Side-chain edits in a nanobody against an Agrococcus protein

A surface that mixes charged and nonpolar groups asks a binder to cover exposed hydrocarbon without stranding the charges beside it. Here, on an unannotated protein from Agrococcus sp. SL85 (possibly one domain of it), alanine, valine and leucine lie among acids and lysines on a helical face next to a strand. All structures and binding effects described are computed, not measured.

Target: MDALINAAPESVVAKPIGTLPALTQDLSLVVSLDVPALELMNTVREGCGELLEDISLTDDYRGSNIAENSKSLTFALRFRAMDRTLTQVEASEARDKAVALASKRFKAEIRA

Starting nanobody: QVQLVESGGGLVQAGGTLKLSCAASGSTFNIYIMAWYRQAPGKQRELVASIFKSGVINYADSVKGRFTISKDNAENTLYLRMNSLKPEDTAVYYCKAIQEVRGGFDIYWGQGTQVTVSS

Co-folded model of the target and the binder:
């Protein structure tokens, strides 16, 4: 960003030129143990679409609280639009599309 | 396009039972997920229960054991049987459908039905 960036704010939320606030959400999905985490992550990224700025795997749980031969993978999702501040509804709908795609490809289940 | 119409809401005393219905009409092929959400005044809309095309069902912890989701594929109708209702269950209940379409998925919401549980 050449020459258009104003001084960064210190303690007040402000929008630097070219950056709008991000919105974060978690997504936990239950899949078969044989589903590679990277493949599921790539599917979630694809389903969320262009509003997803970043995704990271934050938990890989294989305990007794889920179905046998399954694991629960938790992703941190960060959403941002180039031209507006996102609403929670917009981010949730992007996440829902990722759930639908993961369900189609891997029979993934959302963990409420 | 899919249209969703909820019904069956109302006023009920704590400990009571209600059955909600959500009739889906229009182009209802390839609906991959149907779900019930609820929104209490001043709170965010939250998932109550979902049912996947595969038949897999998921419940929020707060309703598990009390609520039962089911779907009649022949009638394209989603149900929520709510037993042992508590005042905390008071909310507008919304039906959601996620449909596979060319190029992705579309999301549809109903207009909601009010459930009020008196103590």
């Amino acid at each position: 960003m050449d020459a258009l960036i104003n001084a960064a704010p210190e303690s007040v939320v402000a929008k630097p030129i070219g950056t709008l606030p991000a919105l974060t959400q978690d997504l936990s999905l239950v899949v078969s143990l044989d589903v590679p985490a990277l493949e599921l992550m790539n599917t979630v990224r694809e389903g969320c679409g262009e509003l997803l700025e970043d995704i990271s795997l934050t938990d890989d749980y294989r305990g007794s609280n889920i179905a046998e031969n399954s694991k629960s993978l938790t992703f941190a999702l960060r959403f941002r639009a180039m031209d507006r501040t996102l609403t929670q509804v917009e981010a949730s709908e992007a996440r829902d599309k990722a759930v639908a795609l993961a369900s189609k490809r891997f029979k993934a289940e959302i963990r409420a | 396009q899919v249209q969703l119409v909820e019904s069956g809401g109302g006023l009920v005393q704590a400990g009571g039972t209600l059955k909600l219905s959500c009739a889906a009409s229009g182009s209802t092929f390839n609906i991959y997920i149907m779900a019930w959400y609820r929104q209490a005044p001043g709170k965010q809309r939250e998932l109550v229960a979902s049912i996947f095309k595969s038949g897999v069902i998921n419940y929020a912890d707060s309703v598990k054991g009390r609520f039962t989701i089911s779907k009649d594929n022949a009638e394209n109708t989603l149900y929520l049987r709510m037993n042992s209702l508590k005042p905390e269950d008071t909310a507008v209940y919304y039906c959601k459908a996620i449909q596979e379409v060319r190029g992705g998925f579309d999301i549809y919401w109903g207009q909601g039905t009010q459930v009020t549980v008196s103590s």

Numbering is sequential along each chain rather than by an antibody convention. Edited residues always belong to the binder, and each mutant is made from the best design so far and compared with it.

The first mutant combines Ile33Leu, Val56Thr and Phe105Leu. Ile33 rests on target Val99 and Ala100, Val56 on target Glu109, and Phe105 on target Ala100 and Leu101. With these edits, the binder is predicted to bind far worse. No reliable complex emerges, so lost nonpolar packing is only a possible cause.

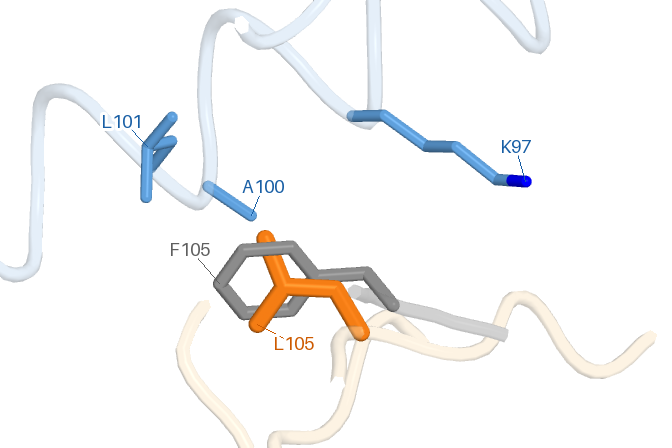
Phe105Leu beside target Lys97, Ala100 and Leu101, with the old side chain gray, the new one orange and target residues blue. Each close-up shows one of several predicted models, with close polar atoms joined by dashes; some don't hold up in repeat predictions, and the text doesn't count them.

Tyr32Glu, Asn58Phe and Ile107Gln alter residues that respectively touch target Lys104, hydrogen-bond to the backbone of target Ile110, and lie across target Glu93, Asp96 and Lys97. The mutant likely ranks far below the starting design. Its placement is uncertain; phenylalanine cannot make asparagine's side-chain hydrogen bond, which may contribute.

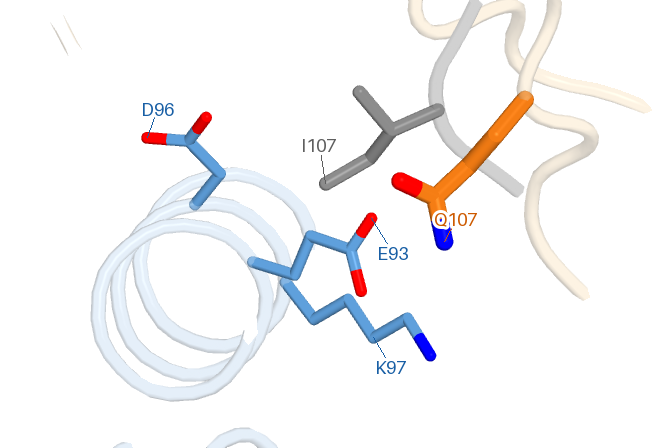
Ile107Gln near target Glu93, Asp96 and Lys97.

Lys96Arg changes the salt-bridge partner of target Asp96, while Ile107Val shortens the residue over target Glu93, Asp96 and Lys97. Predicted binding is essentially unaltered, and the starting design stays. Arginine keeps the bridge, Val107 touches only Glu93, and the binder shifts. New contacts with target Val89, Asp96 and Ala100 may offset others lost at target Ser103 and Glu109.

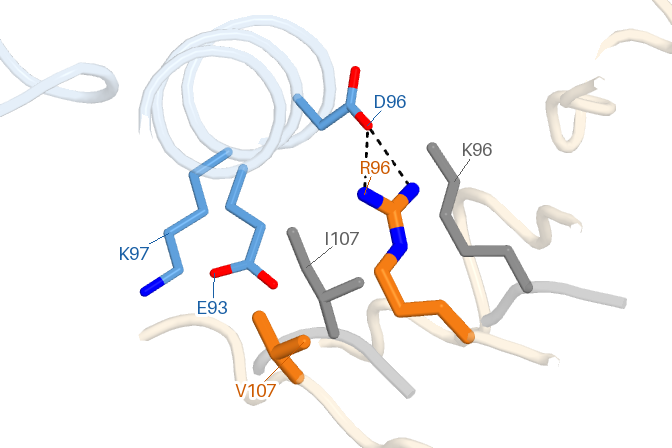
Ile107Val and Lys96Arg with target Glu93, Asp96 and Lys97.

Val56Ser, Ile98Thr and Phe105Leu replace side chains lying on target Glu109, Asp96 and the Ala100–Leu101 pair, respectively. This binder is expected to bind much more weakly. The model cannot place it with confidence. Every edit removes hydrocarbon, which could leave too little to cover the site.

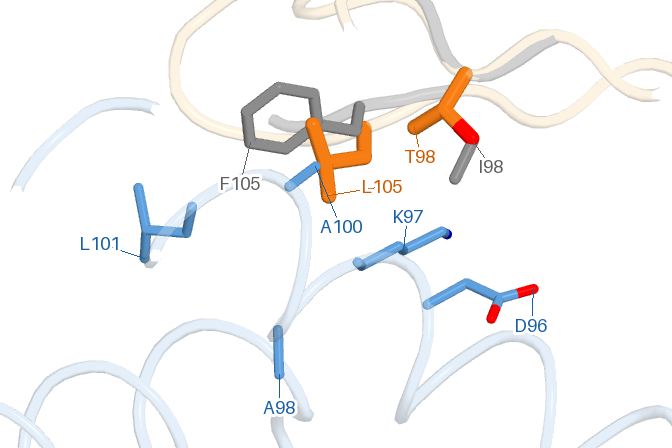
Phe105Leu and Ile98Thr overlaid on the earlier pose, near target Asp96, Ala100 and Leu101.

Ile33His, Ser50Gly and Val56Ile come next. Ile33 covers target Val99 and Ala100, Ser50 grazes target Ile110, and Val56 meets target Glu109. The mutant likely ranks well below the starting design, with no dependable pose. A polar imidazole may suit the valine–alanine patch poorly, although histidine is not tested alone.

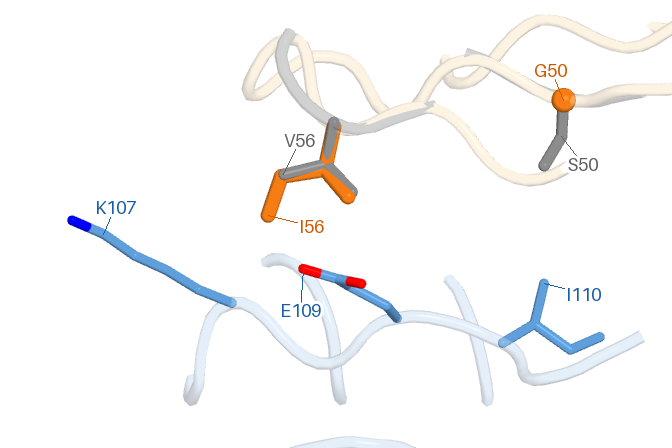
Val56Ile and Ser50Gly overlaid on the earlier pose, near target Glu109 and Ile110.

Val56Leu enlarges the residue on target Glu109, and Ile107Val trims the one on target Glu93, Asp96 and Lys97. Predicted binding is sharply reduced, and no settled complex explains why. Val107 was tolerated alongside Arg96, so either Leu56 or the particular combination may be responsible.

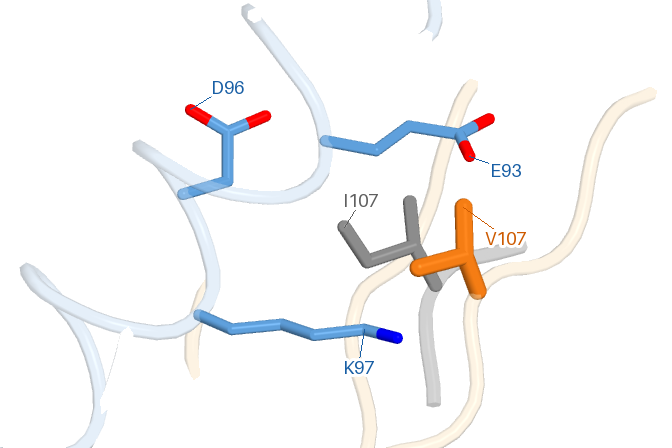
Ile107Val beside target Glu93, Asp96 and Lys97.

Tyr32Trp, Ile57Thr and Ile107Gln are made together. Tyr32 lies against target Lys104, Ile57 has no lasting contact, and Ile107 spans target Glu93, Asp96 and Lys97. The binder is modelled as binding far worse, without a trustworthy pose. Both Gln107 mutants fare badly, hinting that this position prefers hydrocarbon despite its charged neighbors.

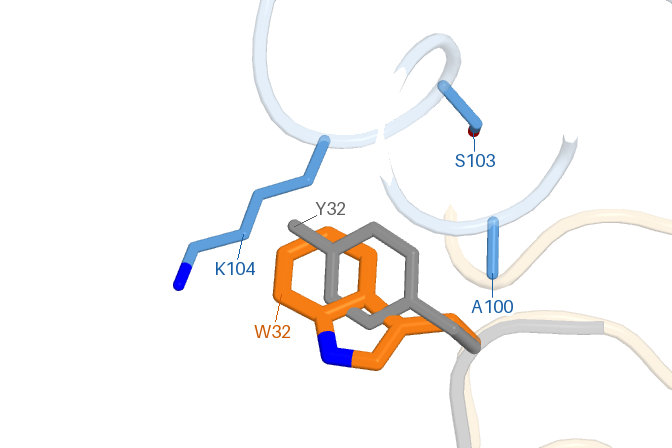
Tyr32Trp overlaid on the earlier pose, near target Ala100, Ser103 and Lys104.

Ser50Phe and Tyr59Phe change residues that brush target Ile110 and Ala112, respectively, and Ile107Met changes the one over target Glu93, Asp96 and Lys97. The mutant likely ranks far below the starting design. Its position is unresolved, though a ring in place of the small serine could crowd the interface.

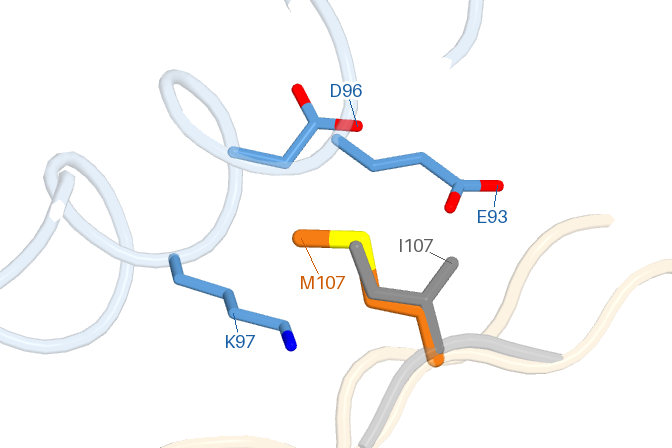
Ile107Met overlaid on the earlier pose, near target Glu93, Asp96 and Lys97.

Phe52Leu replaces the ring spanning target Val99, Ser103, Glu109 and Ile110, while Phe105Tyr adds a hydroxyl to the ring on target Ala100 and Leu101. Predicted binding falls steeply, and no convincing complex forms. Leucine may be too small to link helix and strand, or the hydroxyl may lack a partner.

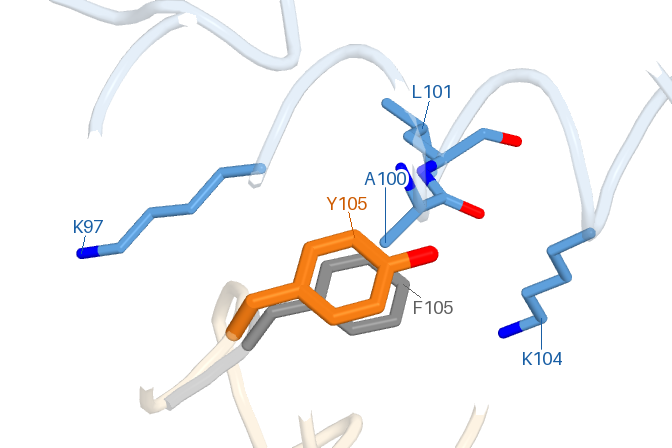
Phe105Tyr overlaid on the earlier pose, near target Lys97, Ala100, Leu101 and Lys104.

Lys96Arg and Ile98Val both concern target Asp96, which the lysine pairs with and the isoleucine presses against. The binder is predicted to bind far better and becomes the best design so far. Arg96 keeps the salt bridge, while Val98 only skims target Asp96 and Ala100. Binder Tyr32 gains target Ala100, and binder Phe52 leaves target Ser103. Arginine brought no gain when paired with Val107, so the smaller Val98 may matter, perhaps by making room around the charge pair.

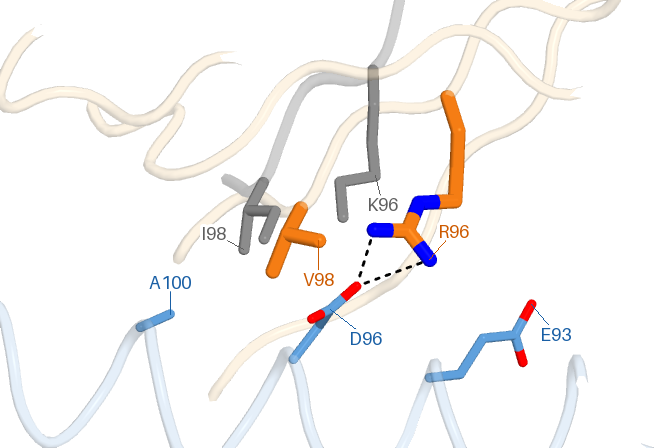
Lys96Arg and Ile98Val with target Glu93, Asp96 and Ala100.

Lys53Ile and Gly104Ala change residues with no persistent contact, and Ile107Val changes one now lying on target Glu93 and Lys97. The mutant likely ranks above the best design so far and replaces it. Val107 retains those contacts, Ile53 grazes target Ser103, and Ala104 stays clear. Binder Asp106 gains a salt bridge to target Lys97, a plausible source of the improvement that cannot be assigned to any one edit.

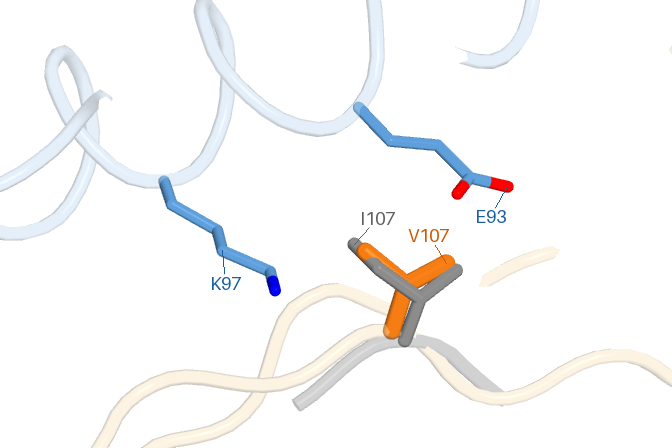
Ile107Val against target Glu93 and Lys97.

Ser54Leu alters a residue on target Glu109, and Asp106Thr removes the charge paired with target Lys97. Predicted binding is about the same, so neither edit is kept. Leu54 reaches target Lys107 as well as Glu109, whereas Thr106 scarcely meets Lys97. Added packing may compensate for the lost bridge, or the bridge may contribute little.

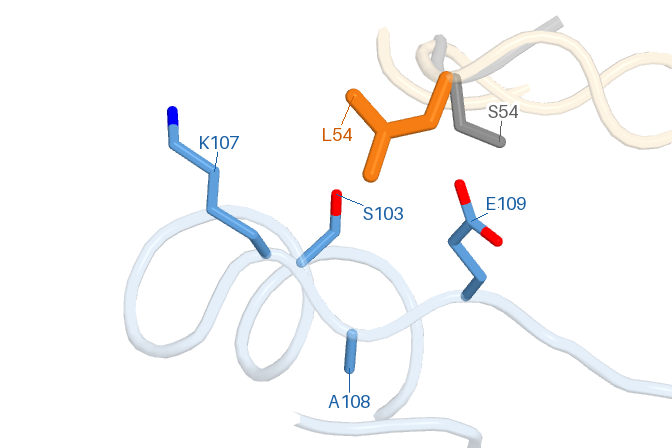
Ser54Leu beside target Ser103, Lys107, Ala108 and Glu109.

Tyr32Glu replaces a ring now covering target Ala100, Ser103 and Lys104, and Asp106Tyr replaces the partner of target Lys97. The binder is expected to bind far worse, and its pose is uncertain. Glutamate could in principle pair with Lys104, but both Glu32 mutants suggest that it substitutes poorly for the ring.

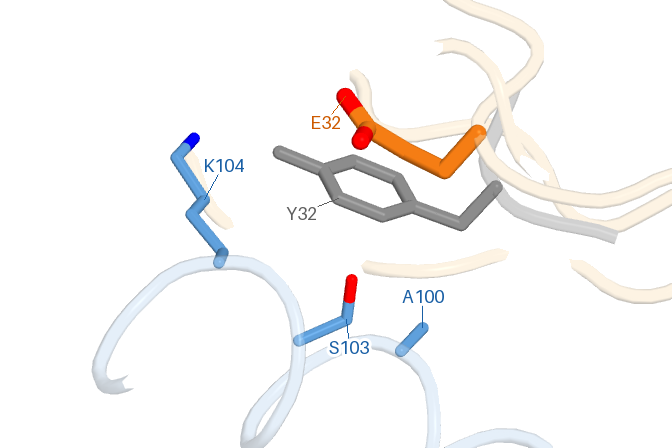
Tyr32Glu near target Ala100, Ser103 and Lys104.

Ile57Pro changes a residue just reaching target Ala112, and Phe105Leu one that now covers target Lys97, Ala100, Leu101 and Lys104. The mutant likely ranks far below the best design so far. Pro57 makes no stable contact, and Leu105 keeps only Ala100 and Leu101. Losing the lysines' aliphatic stems may be costly, and proline may also distort the CDR2 backbone.

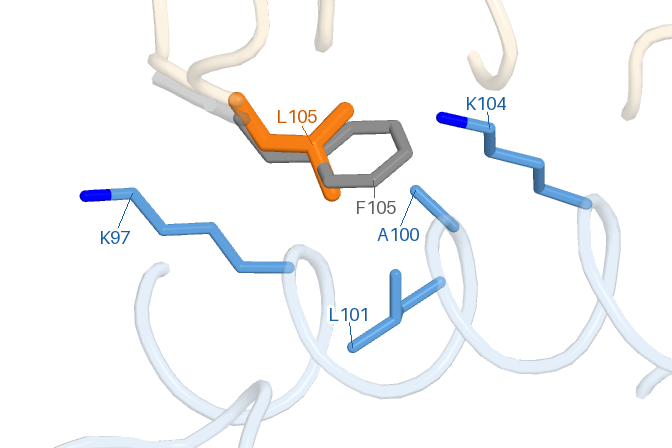
Phe105Leu with target Lys97, Ala100, Leu101 and Lys104.

Val56Met lengthens a residue lightly touching target Glu109, Ile110 and Ala112, while Phe105Ile replaces the ring on target Lys97, Ala100, Leu101 and Lys104. Predicted binding is roughly unaltered, and the edits are not carried forward. Met56 settles on Ile110, and Ile105 holds its predecessor's contacts except Lys104. An aromatic ring therefore seems dispensable here, at least alongside Met56.

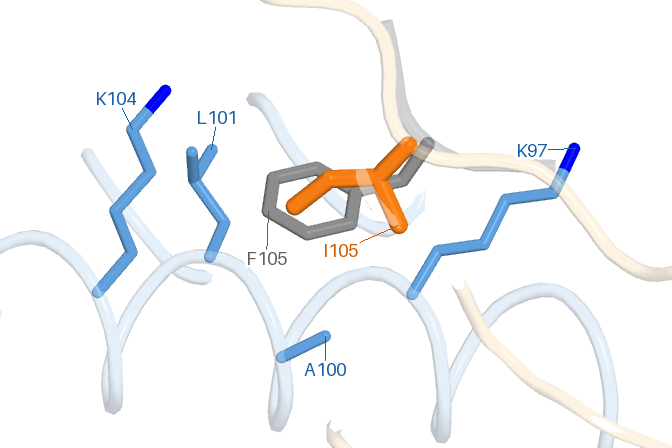
Phe105Ile with target Lys97, Ala100, Leu101 and Lys104.

Tyr32Trp changes the ring on target Ala100, Ser103 and Lys104, while Arg96His and Asp106Thr change the salt-bridge partners of target Asp96 and Lys97. The binder is predicted to bind much worse. Trp32 retains only Lys104, His96 hydrogen-bonds to Asp96, and Thr106 hardly reaches Lys97. New contacts elsewhere, including a hydrogen bond from binder Tyr37 to target Asp96, apparently cannot offset the loss of both bridges and the reduced ring packing.

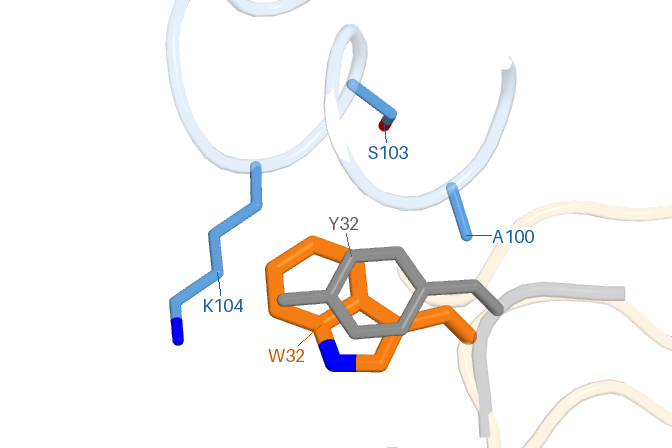
Tyr32Trp beside target Ala100, Ser103 and Lys104.

Asn58Asp changes a residue now only brushing target Ala112, and Glu100Pro one that packs and forms a salt bridge with target Lys104. The mutant likely ranks far below the best design so far. No reliable pose is found; proline removes the charge and may also reshape CDR3.

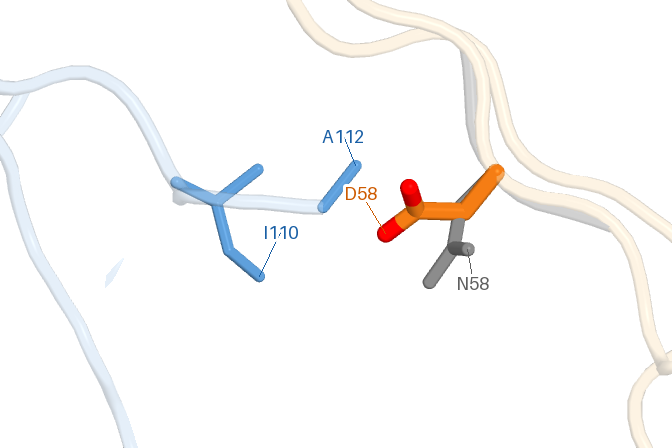
Asn58Asp overlaid on the earlier pose, near target Ile110 and Ala112.

The best design overall carries Lys53Ile, Lys96Arg, Ile98Val, Gly104Ala and Ile107Val. It has a confidently modelled interface and is predicted to bind far better than the starting nanobody.

Final sequence: QVQLVESGGGLVQAGGTLKLSCAASGSTFNIYIMAWYRQAPGKQRELVASIFISGVINYADSVKGRFTISKDNAENTLYLRMNSLKPEDTAVYYCRAVQEVRGAFDVYWGQGTQVTVSS

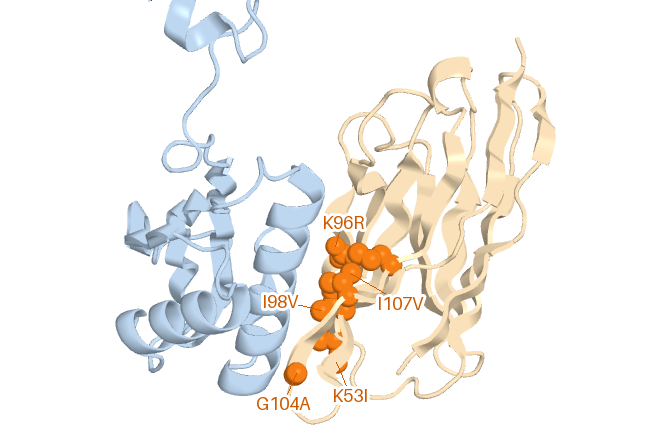
The final complex, with the target pale blue, the binder pale orange and side chains that differ from the start as orange spheres.

The predictions favor nonpolar cover of the target helix, with complementary charges around it. Binder Arg96 pairs with target Asp96 and does best with the compact Val98 nearby. Binder Glu100 and Asp106 pair with target Lys104 and Lys97, although Asp106 appears replaceable alongside Leu54.

For packing, the models favor binder Tyr32 over target Ala100, Ser103 and Lys104, Ile33 on target Asp96 and Val99, and Phe52 between target Val99 and Ile110. Binder position 105 suits phenylalanine, or isoleucine with Met56, over target Lys97, Ala100 and Leu101. Position 107 suits a branched aliphatic residue against target Glu93 and Lys97. At the edges, binder Ser54 meets target Glu109, and framework Trp109 rests on target Val89 and hydrogen-bonds to target Glu93.

The predictions disfavor binders with Glu32 or Trp32, Leu105, Gln107, His96, or proline at 57 or 100. Each was tried only with other edits, so these cautions apply most firmly to the combinations described.